Designing a nanobody against a YpoC-like protein

The target is a YpoC-like domain-containing protein from Bacillaceae.

Target sequence: MAKRSEEISRLLEEWENIKNHLNQLFQERDTKNASKWMEKGIGLFEQFLLWTNEGALTPNDSIPNHQLTYKPVNIDERLAFIKARPALYHSYRQLSELMVEQEKLFAKKNIVKKNV

Starting nanobody, numbered sequentially along the chain: EVQLVESGGGLVQAGGSLRLFCAASGFTIRHYIMAWLRQAPGKRREWVAYILIRGIADYADSVRDRFTISRDNAKNTVSLQMNSLKPEDTAIYFCAAIGYALSPDTGGLVPNNHWGQGTQVTVSS

Folding the sequences together gives this model.
């Protein structure tokens, strides 16, 4: 069983590690390894997206996948582009933006919309 | 055990500056989004600033360009530099740590938040 607190913090720390690798790999123009690390990063984002939204669901609801409440603007198009071309620097920049946007959405969910 | 303790509040003239500090004990802030909120007399509590785990900050429009949130993970502290203070900034300021836990029942995320007791900031005209 995963620990009760800090799973998202572990996810975000792993993303920082992935970013450090990707920054160097793109500077070195190592597209094969950049693609591998991008696949890991995409997986982290998708987990974060899912986790952010499942925590907001009521205990007795079944929520269709496409009705996620806390998601970046144009997520379907942006994520499809990233997945189709993971070795592009532009895809890395977009994934980085998605991660920041998702963290901000989580902050808004917990700070702005609901009093803590 | 787990605590957030704010300090640095006080009375200041309009146009002045204050720096608030928030010290955490019993947990490490590096795993948390950190935030400052405030509550003026007779008003609802409102968010002021937050800073992401990676250090990217955002601000309410009413304080943008006047307030700066910072985190020091090594010292386990968060600060709020408040410049160009106005009487409407008068409030109790609260530090908050916003974290996540997995629900054992659903596997989804639930809030795991900590709050300080607050520090009073009063801005006189």
């Amino acid at each position: 069983m995963a620990k009760r607190s800090e799973e998202i913090s572990r996810l975000l720390e792993e993303w920082e590690n992935i970013k450090n690798h990707l920054n160097q790999l793109f500077q070195e123009r190592d597209t094969k390894n950049a693609s591998k690390w991008m696949e890991k990063g995409i997986g982290l984002f998708e987990q974060f997206l899912l986790w952010t939204n499942e925590g907001a669901l009521t205990p007795n609801d079944s929520i269709p996948n496409h009705q996620l409440t806390y998601k970046p603007v144009n997520i379907d198009e942006r994520l499809a582009f990233i997945k189709a071309r993971p070795a592009l620097y532009h895809s890395y920049r977009q994934l980085s933006e998605l991660m920041v946007e998702q963290e901000k959405l989580f902050a808004k969910k917990n700070i702005v919309k609901k009093n803590v | 055990e787990v605590q957030l303790v704010e300090s640095g509040g006080g009375l200041v003239q309009a146009g002045g500056s204050l720096r608030l500090f928030c010290a955490a004990s019993g947990f490490t802030i590096r795993h948390y989004i950190m935030a400052w909120l405030r509550q003026a007399p007779g008003k609802r509590r409102e968010w002021v600033a937050y800073i992401l785990i990676r250090g990217i900050a955002d601000y309410a429009d009413s304080v943008r360009d006047r307030f700066t949130i910072s985190r020091d993970n090594a010292k386990n502290t968060v600060s709020l530099q408040m410049n160009s203070l106005k009487p409407e900034d008068t409030a109790i300021y609260f530090c908050a740590a916003i974290g996540y836990a997995l629900s054992p029942d659903t596997g989804g995320l639930v809030p795991n938040n900590h709050w300080g007791q607050g520090t009073q900031v009063t801005v006189s005209s």

All structures and effects on binding described here are computed by a prediction model, not measured in a laboratory.

What does I33Q do in the nanobody's CDR1, where I33 rests against the target's A107? The substitution is expected to hurt, and the starting design remains the baseline. The model cannot place the variant reliably, so there are no new contacts to inspect. A polar amide may be a poor partner for alanine's methyl group.

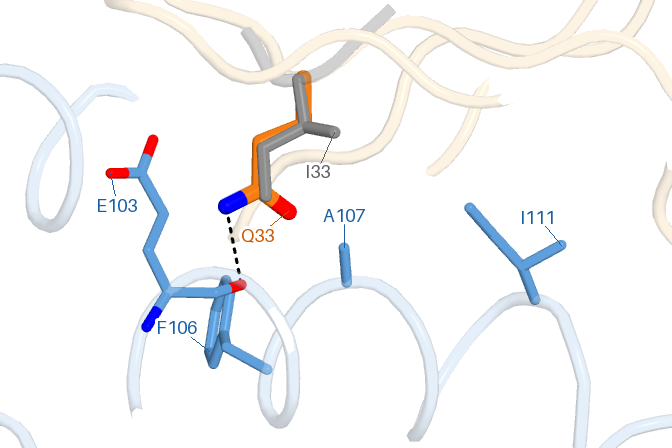
I33Q is shown with the old side chain in gray, the new one in orange, and target residues E103, F106, A107 and I111 in blue. Throughout, dashed lines are the polar contacts of just the one model drawn; the description keeps to bonds found in a majority of the models.

What happens when D58E in CDR2 is paired with Y100L in CDR3? D58 only grazes the target's K104, while Y100 lies against target residues I8 and F106. The pair is predicted to bind better, and both enter the baseline. E58 forms a salt bridge with K104, probably helped by its extra methylene. L100 keeps F106, meets the target's R4 and hydrogen bonds through its backbone to target S5. Several nanobody contacts shift elsewhere too, and neither substitution can be credited alone.

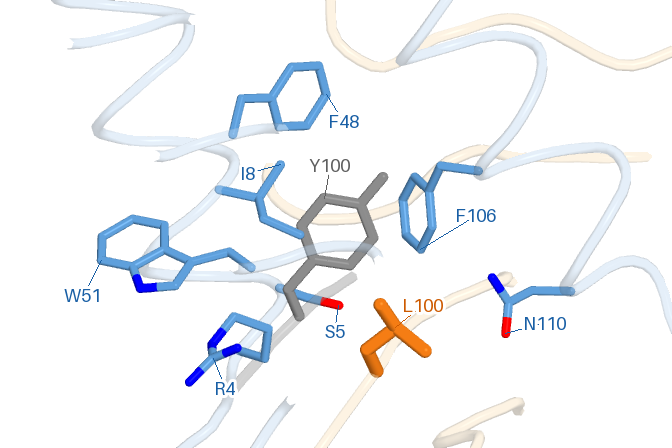
Y100L is shown among target residues including R4, S5, I8, W51 and F106.

How does G26W fare in CDR1, where the glycine has no lasting contact with the target? Predicted binding is about the same, so the baseline keeps G26. The tryptophan finds no steady partner either, probably because it lies too far away, although the nanobody's L37 gains a contact with target I111.

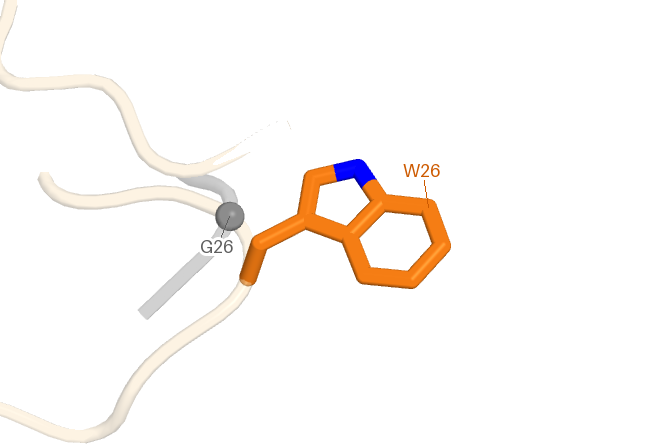
G26W is shown with no target residue near enough to draw.

What follows from N112D in CDR3, where the asparagine likewise lacks a steady target partner? The modelled interaction gets stronger, and D112 is carried forward. The aspartate only brushes the target's R4, so direct contact explains little. Its negative charge may suit the positive K3 and R4 near the target's N-terminus.

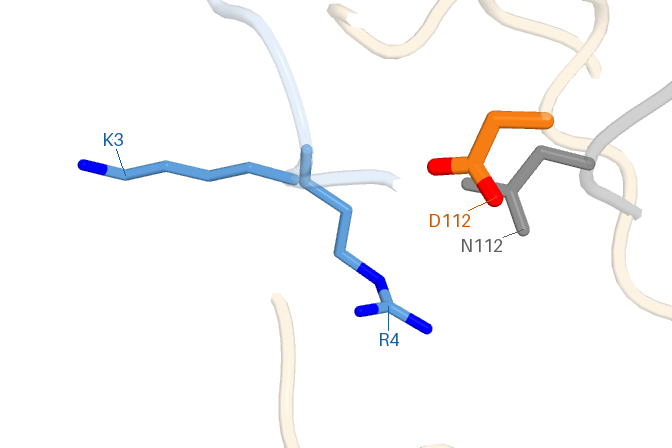
N112D is shown beside target residues K3 and R4.

Does A101V change anything in CDR3, where the alanine lightly touches target R4? By the model, this variant is less likely to bind, and A101 stays. The valine rests against target S5, so a new contact is not necessarily a gain. Its branched side chain may constrain the loop beside the backbone hydrogen bonds made by the nanobody's L100.

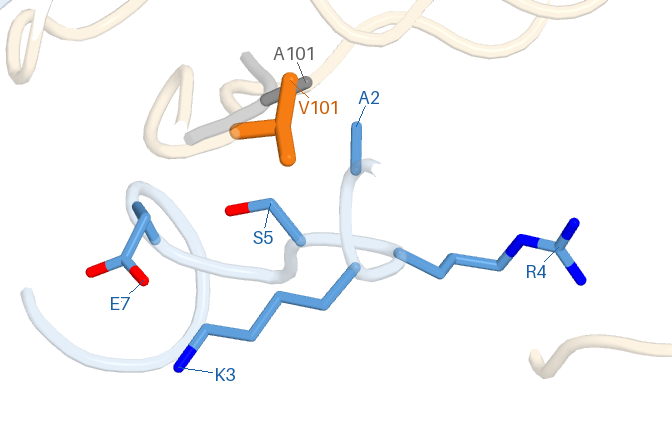
A101V is shown with target residues A2, K3, R4, S5 and E7.

What do I33W, I53F and P111Y do together, one in each CDR? I33 sits against target E103, F106 and A107. I53 touches target I8 and L12 and hydrogen bonds through its backbone to E103, while P111 meets target E54. The variant is predicted to bind far worse, and none of the three is kept. No dependable bound structure emerges. Three larger aromatic side chains may overcrowd the interface, but this step cannot show which is responsible.

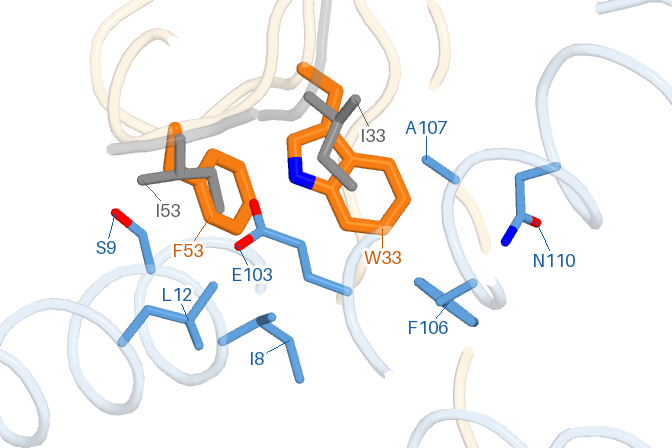
I53F and I33W are shown among target residues including I8, L12, E103, F106 and A107.

What is the effect of G108Y in CDR3, where the glycine makes no consistent target contact? It is expected to help, and Y108 joins the baseline. The tyrosine lies against target A56 and T58, and the nanobody's L102 gains a backbone hydrogen bond with target R4. The benefit could come from the added surface, or from a loop that is less flexible without this glycine.

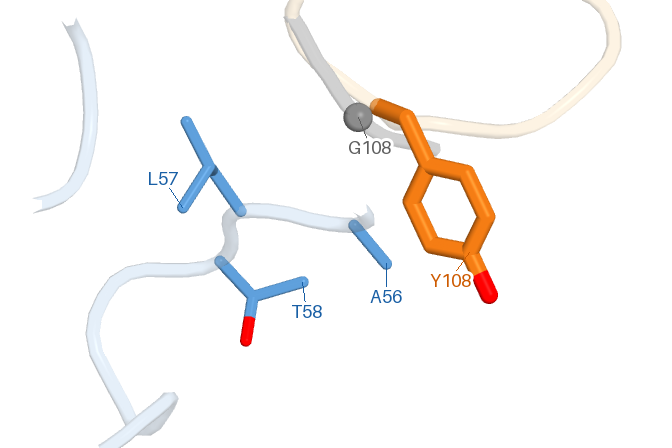
G108Y is shown with target residues A56, L57 and T58.

Does the isomer swap L100I matter, given that L100 now nestles against target I8, W51 and F106? The modelled interaction gets weaker, so leucine stays. Isoleucine reaches I8 and F106 and makes a backbone hydrogen bond with target S5, but it misses W51. Branching nearer the backbone probably fits this hydrophobic patch less well.

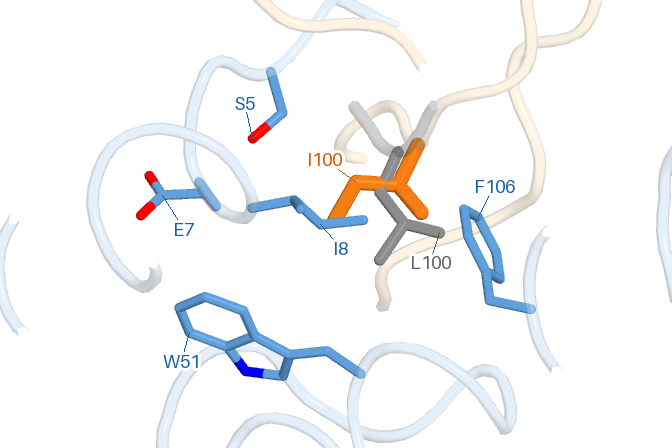
L100I is shown with target residues S5, E7, I8, W51 and F106.

What about Y50T in CDR2, where the tyrosine spans target K104, A107, K108 and I111? Predicted binding hardly changes, and the baseline retains Y50. Threonine only skims A107 and I111, and the salt bridge from the nanobody's E58 to K104 disappears. These contacts apparently contribute less than their extent suggests.

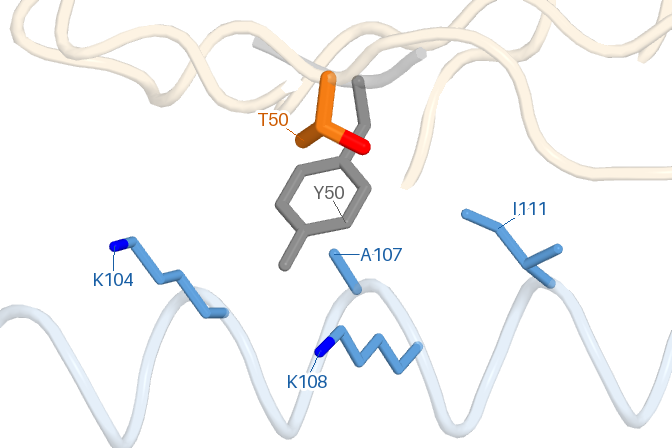
Y50T is shown facing target residues K104, A107, K108 and I111.

What happens when G26W and Y50T return alongside N113V in CDR3? G26 has no steady partner, Y50 covers the same target residues as before, and N113 hydrogen bonds to target N110. The combination is more likely to bind, by the model, and all three enter the baseline. W26 stays out of steady contact and T50 makes only glancing ones, while V113 rests on N110 and the nanobody's P111 gains target F106 and N110. Since the other two were neutral alone, N113V is the likeliest contributor, though this step does not isolate it.

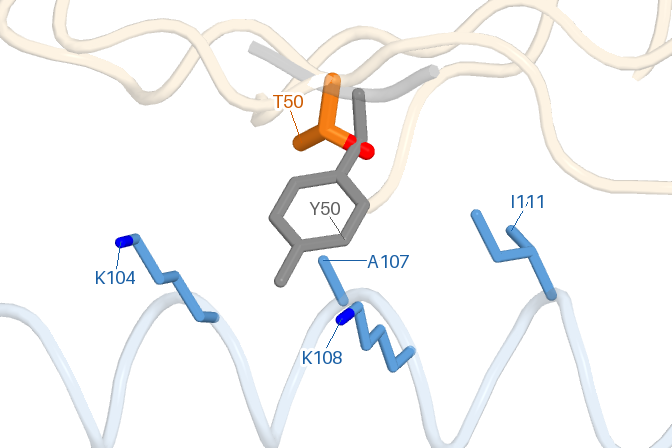
Y50T, one substitution of the three, is shown with target residues K104, A107, K108 and I111.

How do L52G in CDR2 and L109S in CDR3 fare together? L52 leans on target E103 and K104, while L109 touches target R4, W51 and L57 and shares a backbone hydrogen bond with target G55. The modelled interaction gets much weaker, and both leucines stay. G52 scarcely reaches E103. S109 keeps W51 and hydrogen bonds to R4, but loses L57 and the bond to G55. The loss of nonpolar bulk is a plausible cause, though the two effects cannot be separated.

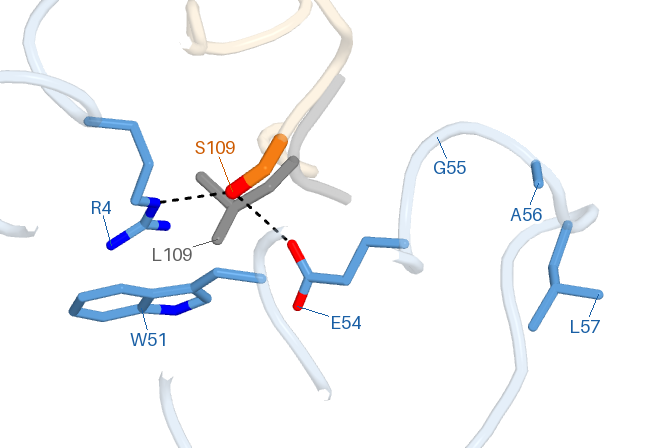
L109S is shown among target residues including R4, W51, G55 and L57.

What does Y108A do, with the tyrosine now lying on target G55 and A56? The variant is predicted to bind about as well, and the baseline keeps Y108. Alanine only grazes target E54 and G55. The ring therefore seems dispensable, which suggests that the earlier gain here owed more to replacing glycine.

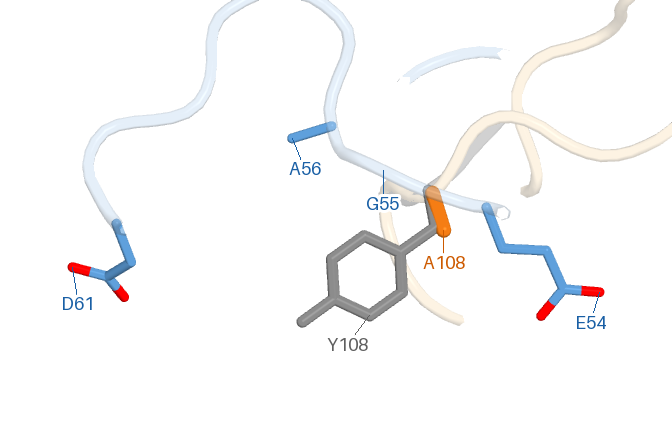
Y108A is shown with target residues E54, G55, A56 and D61.

What comes of the reversal D112N, now that D112 forms a salt bridge with target K3? It is expected to hurt, so D112 remains. Asparagine loses the bridge and merely brushes target R4, and the nanobody's P111 slips off target F106. As the two side chains are similar in size, both steps at this position point to the value of the negative charge.

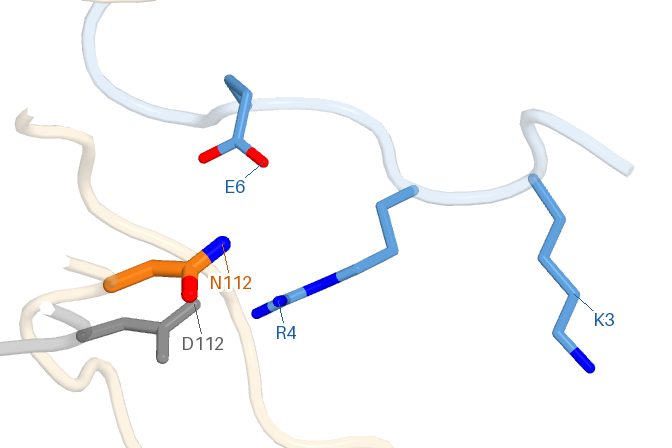
D112N is shown beside target residues K3, R4 and E6.

How does H31L play out in CDR1, where the histidine touches target S5, E6 and S9 and hydrogen bonds to S9? By the model, the variant is far less likely to bind, and H31 is retained. Leucine contacts only E6, although the nanobody's R30 picks up a hydrogen bond to S9. This polar stretch of helix probably suits a ring that can hydrogen bond better than it suits a hydrocarbon.

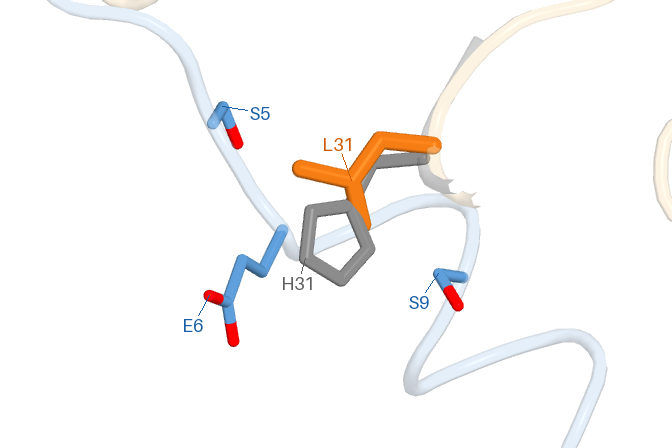
H31L is shown with target residues S5, E6 and S9.

Does R54K make a difference in CDR2, where the arginine lies against target L12 and forms a salt bridge with target E16? The modelled interaction is essentially unchanged, and R54 stays. Lysine pairs with target E13 instead. With two glutamates on neighbouring turns of the helix, either positive side chain seems able to find a partner.

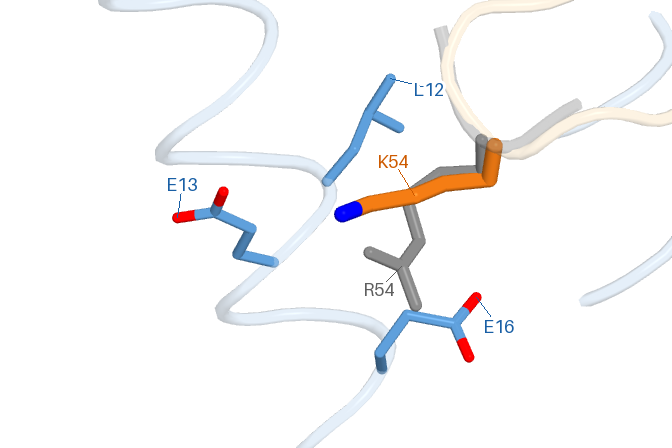
R54K is shown with target residues L12, E13 and E16.

What results from combining I33P with V113D? I33 contacts target E103, F106 and A107, and V113 rests on target N110. The pair is predicted to bind much worse, and neither is adopted. Proline keeps F106 and A107 but loses E103, while aspartate leaves N110 and only skims target K114. The nanobody's I53 and L100 both lose target I8, and L100 also loses target W51. Proline may distort the backbone, or the charge may be misplaced at 113, and the step cannot distinguish these.

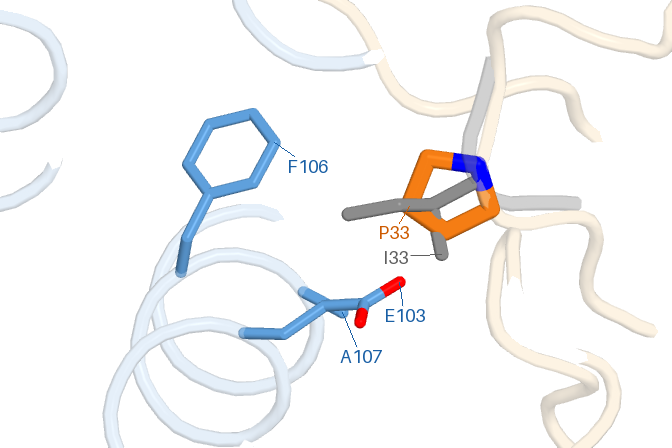
I33P is shown with target residues E103, F106 and A107.

The best design overall carries G26W, Y50T, D58E, Y100L, G108Y, N112D and N113V. It is predicted to bind far better than the start, and the model is confident about its interface.

Final sequence: EVQLVESGGGLVQAGGSLRLFCAASWFTIRHYIMAWLRQAPGKRREWVATILIRGIAEYADSVRDRFTISRDNAKNTVSLQMNSLKPEDTAIYFCAAIGLALSPDTGYLVPDVHWGQGTQVTVSS

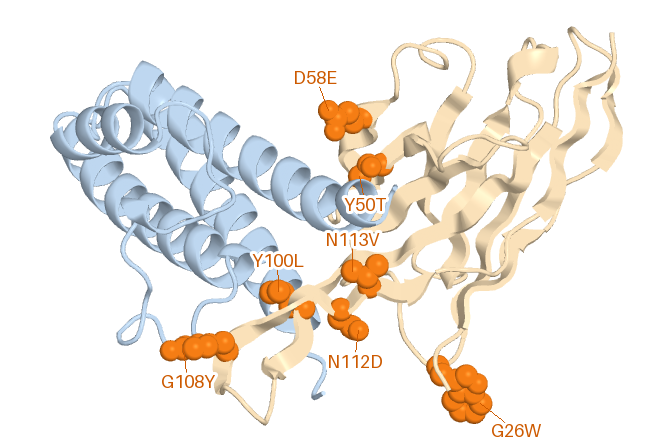
The whole final complex is shown with the target in pale blue, the nanobody in pale orange and the side chains that differ from the start as orange spheres.

The predictions favor a nanobody with medium-sized aliphatic side chains at the heart of the interface. Leucine at 100 fits the target's I8, W51 and F106 better than isoleucine does, and I33 suits the helix face around target A107. L52, I53, L109 and V113 also look worth keeping, though the evidence for them comes from combined substitutions.

Around this core, the predictions favor matched polar groups on the nanobody: histidine at 31 for target S9, a negative charge at 112 for target K3, and either arginine or lysine at 54 for target E16 or E13. Position 108 appears to prefer tyrosine or alanine to glycine, while 26 and 50 tolerate the changes tried. The model argues against glutamine at 33, leucine at 31 and valine at 101. It also disfavors filling 33, 53 and 111 with aromatics together, shrinking both leucines at 52 and 109, and pairing proline at 33 with aspartate at 113.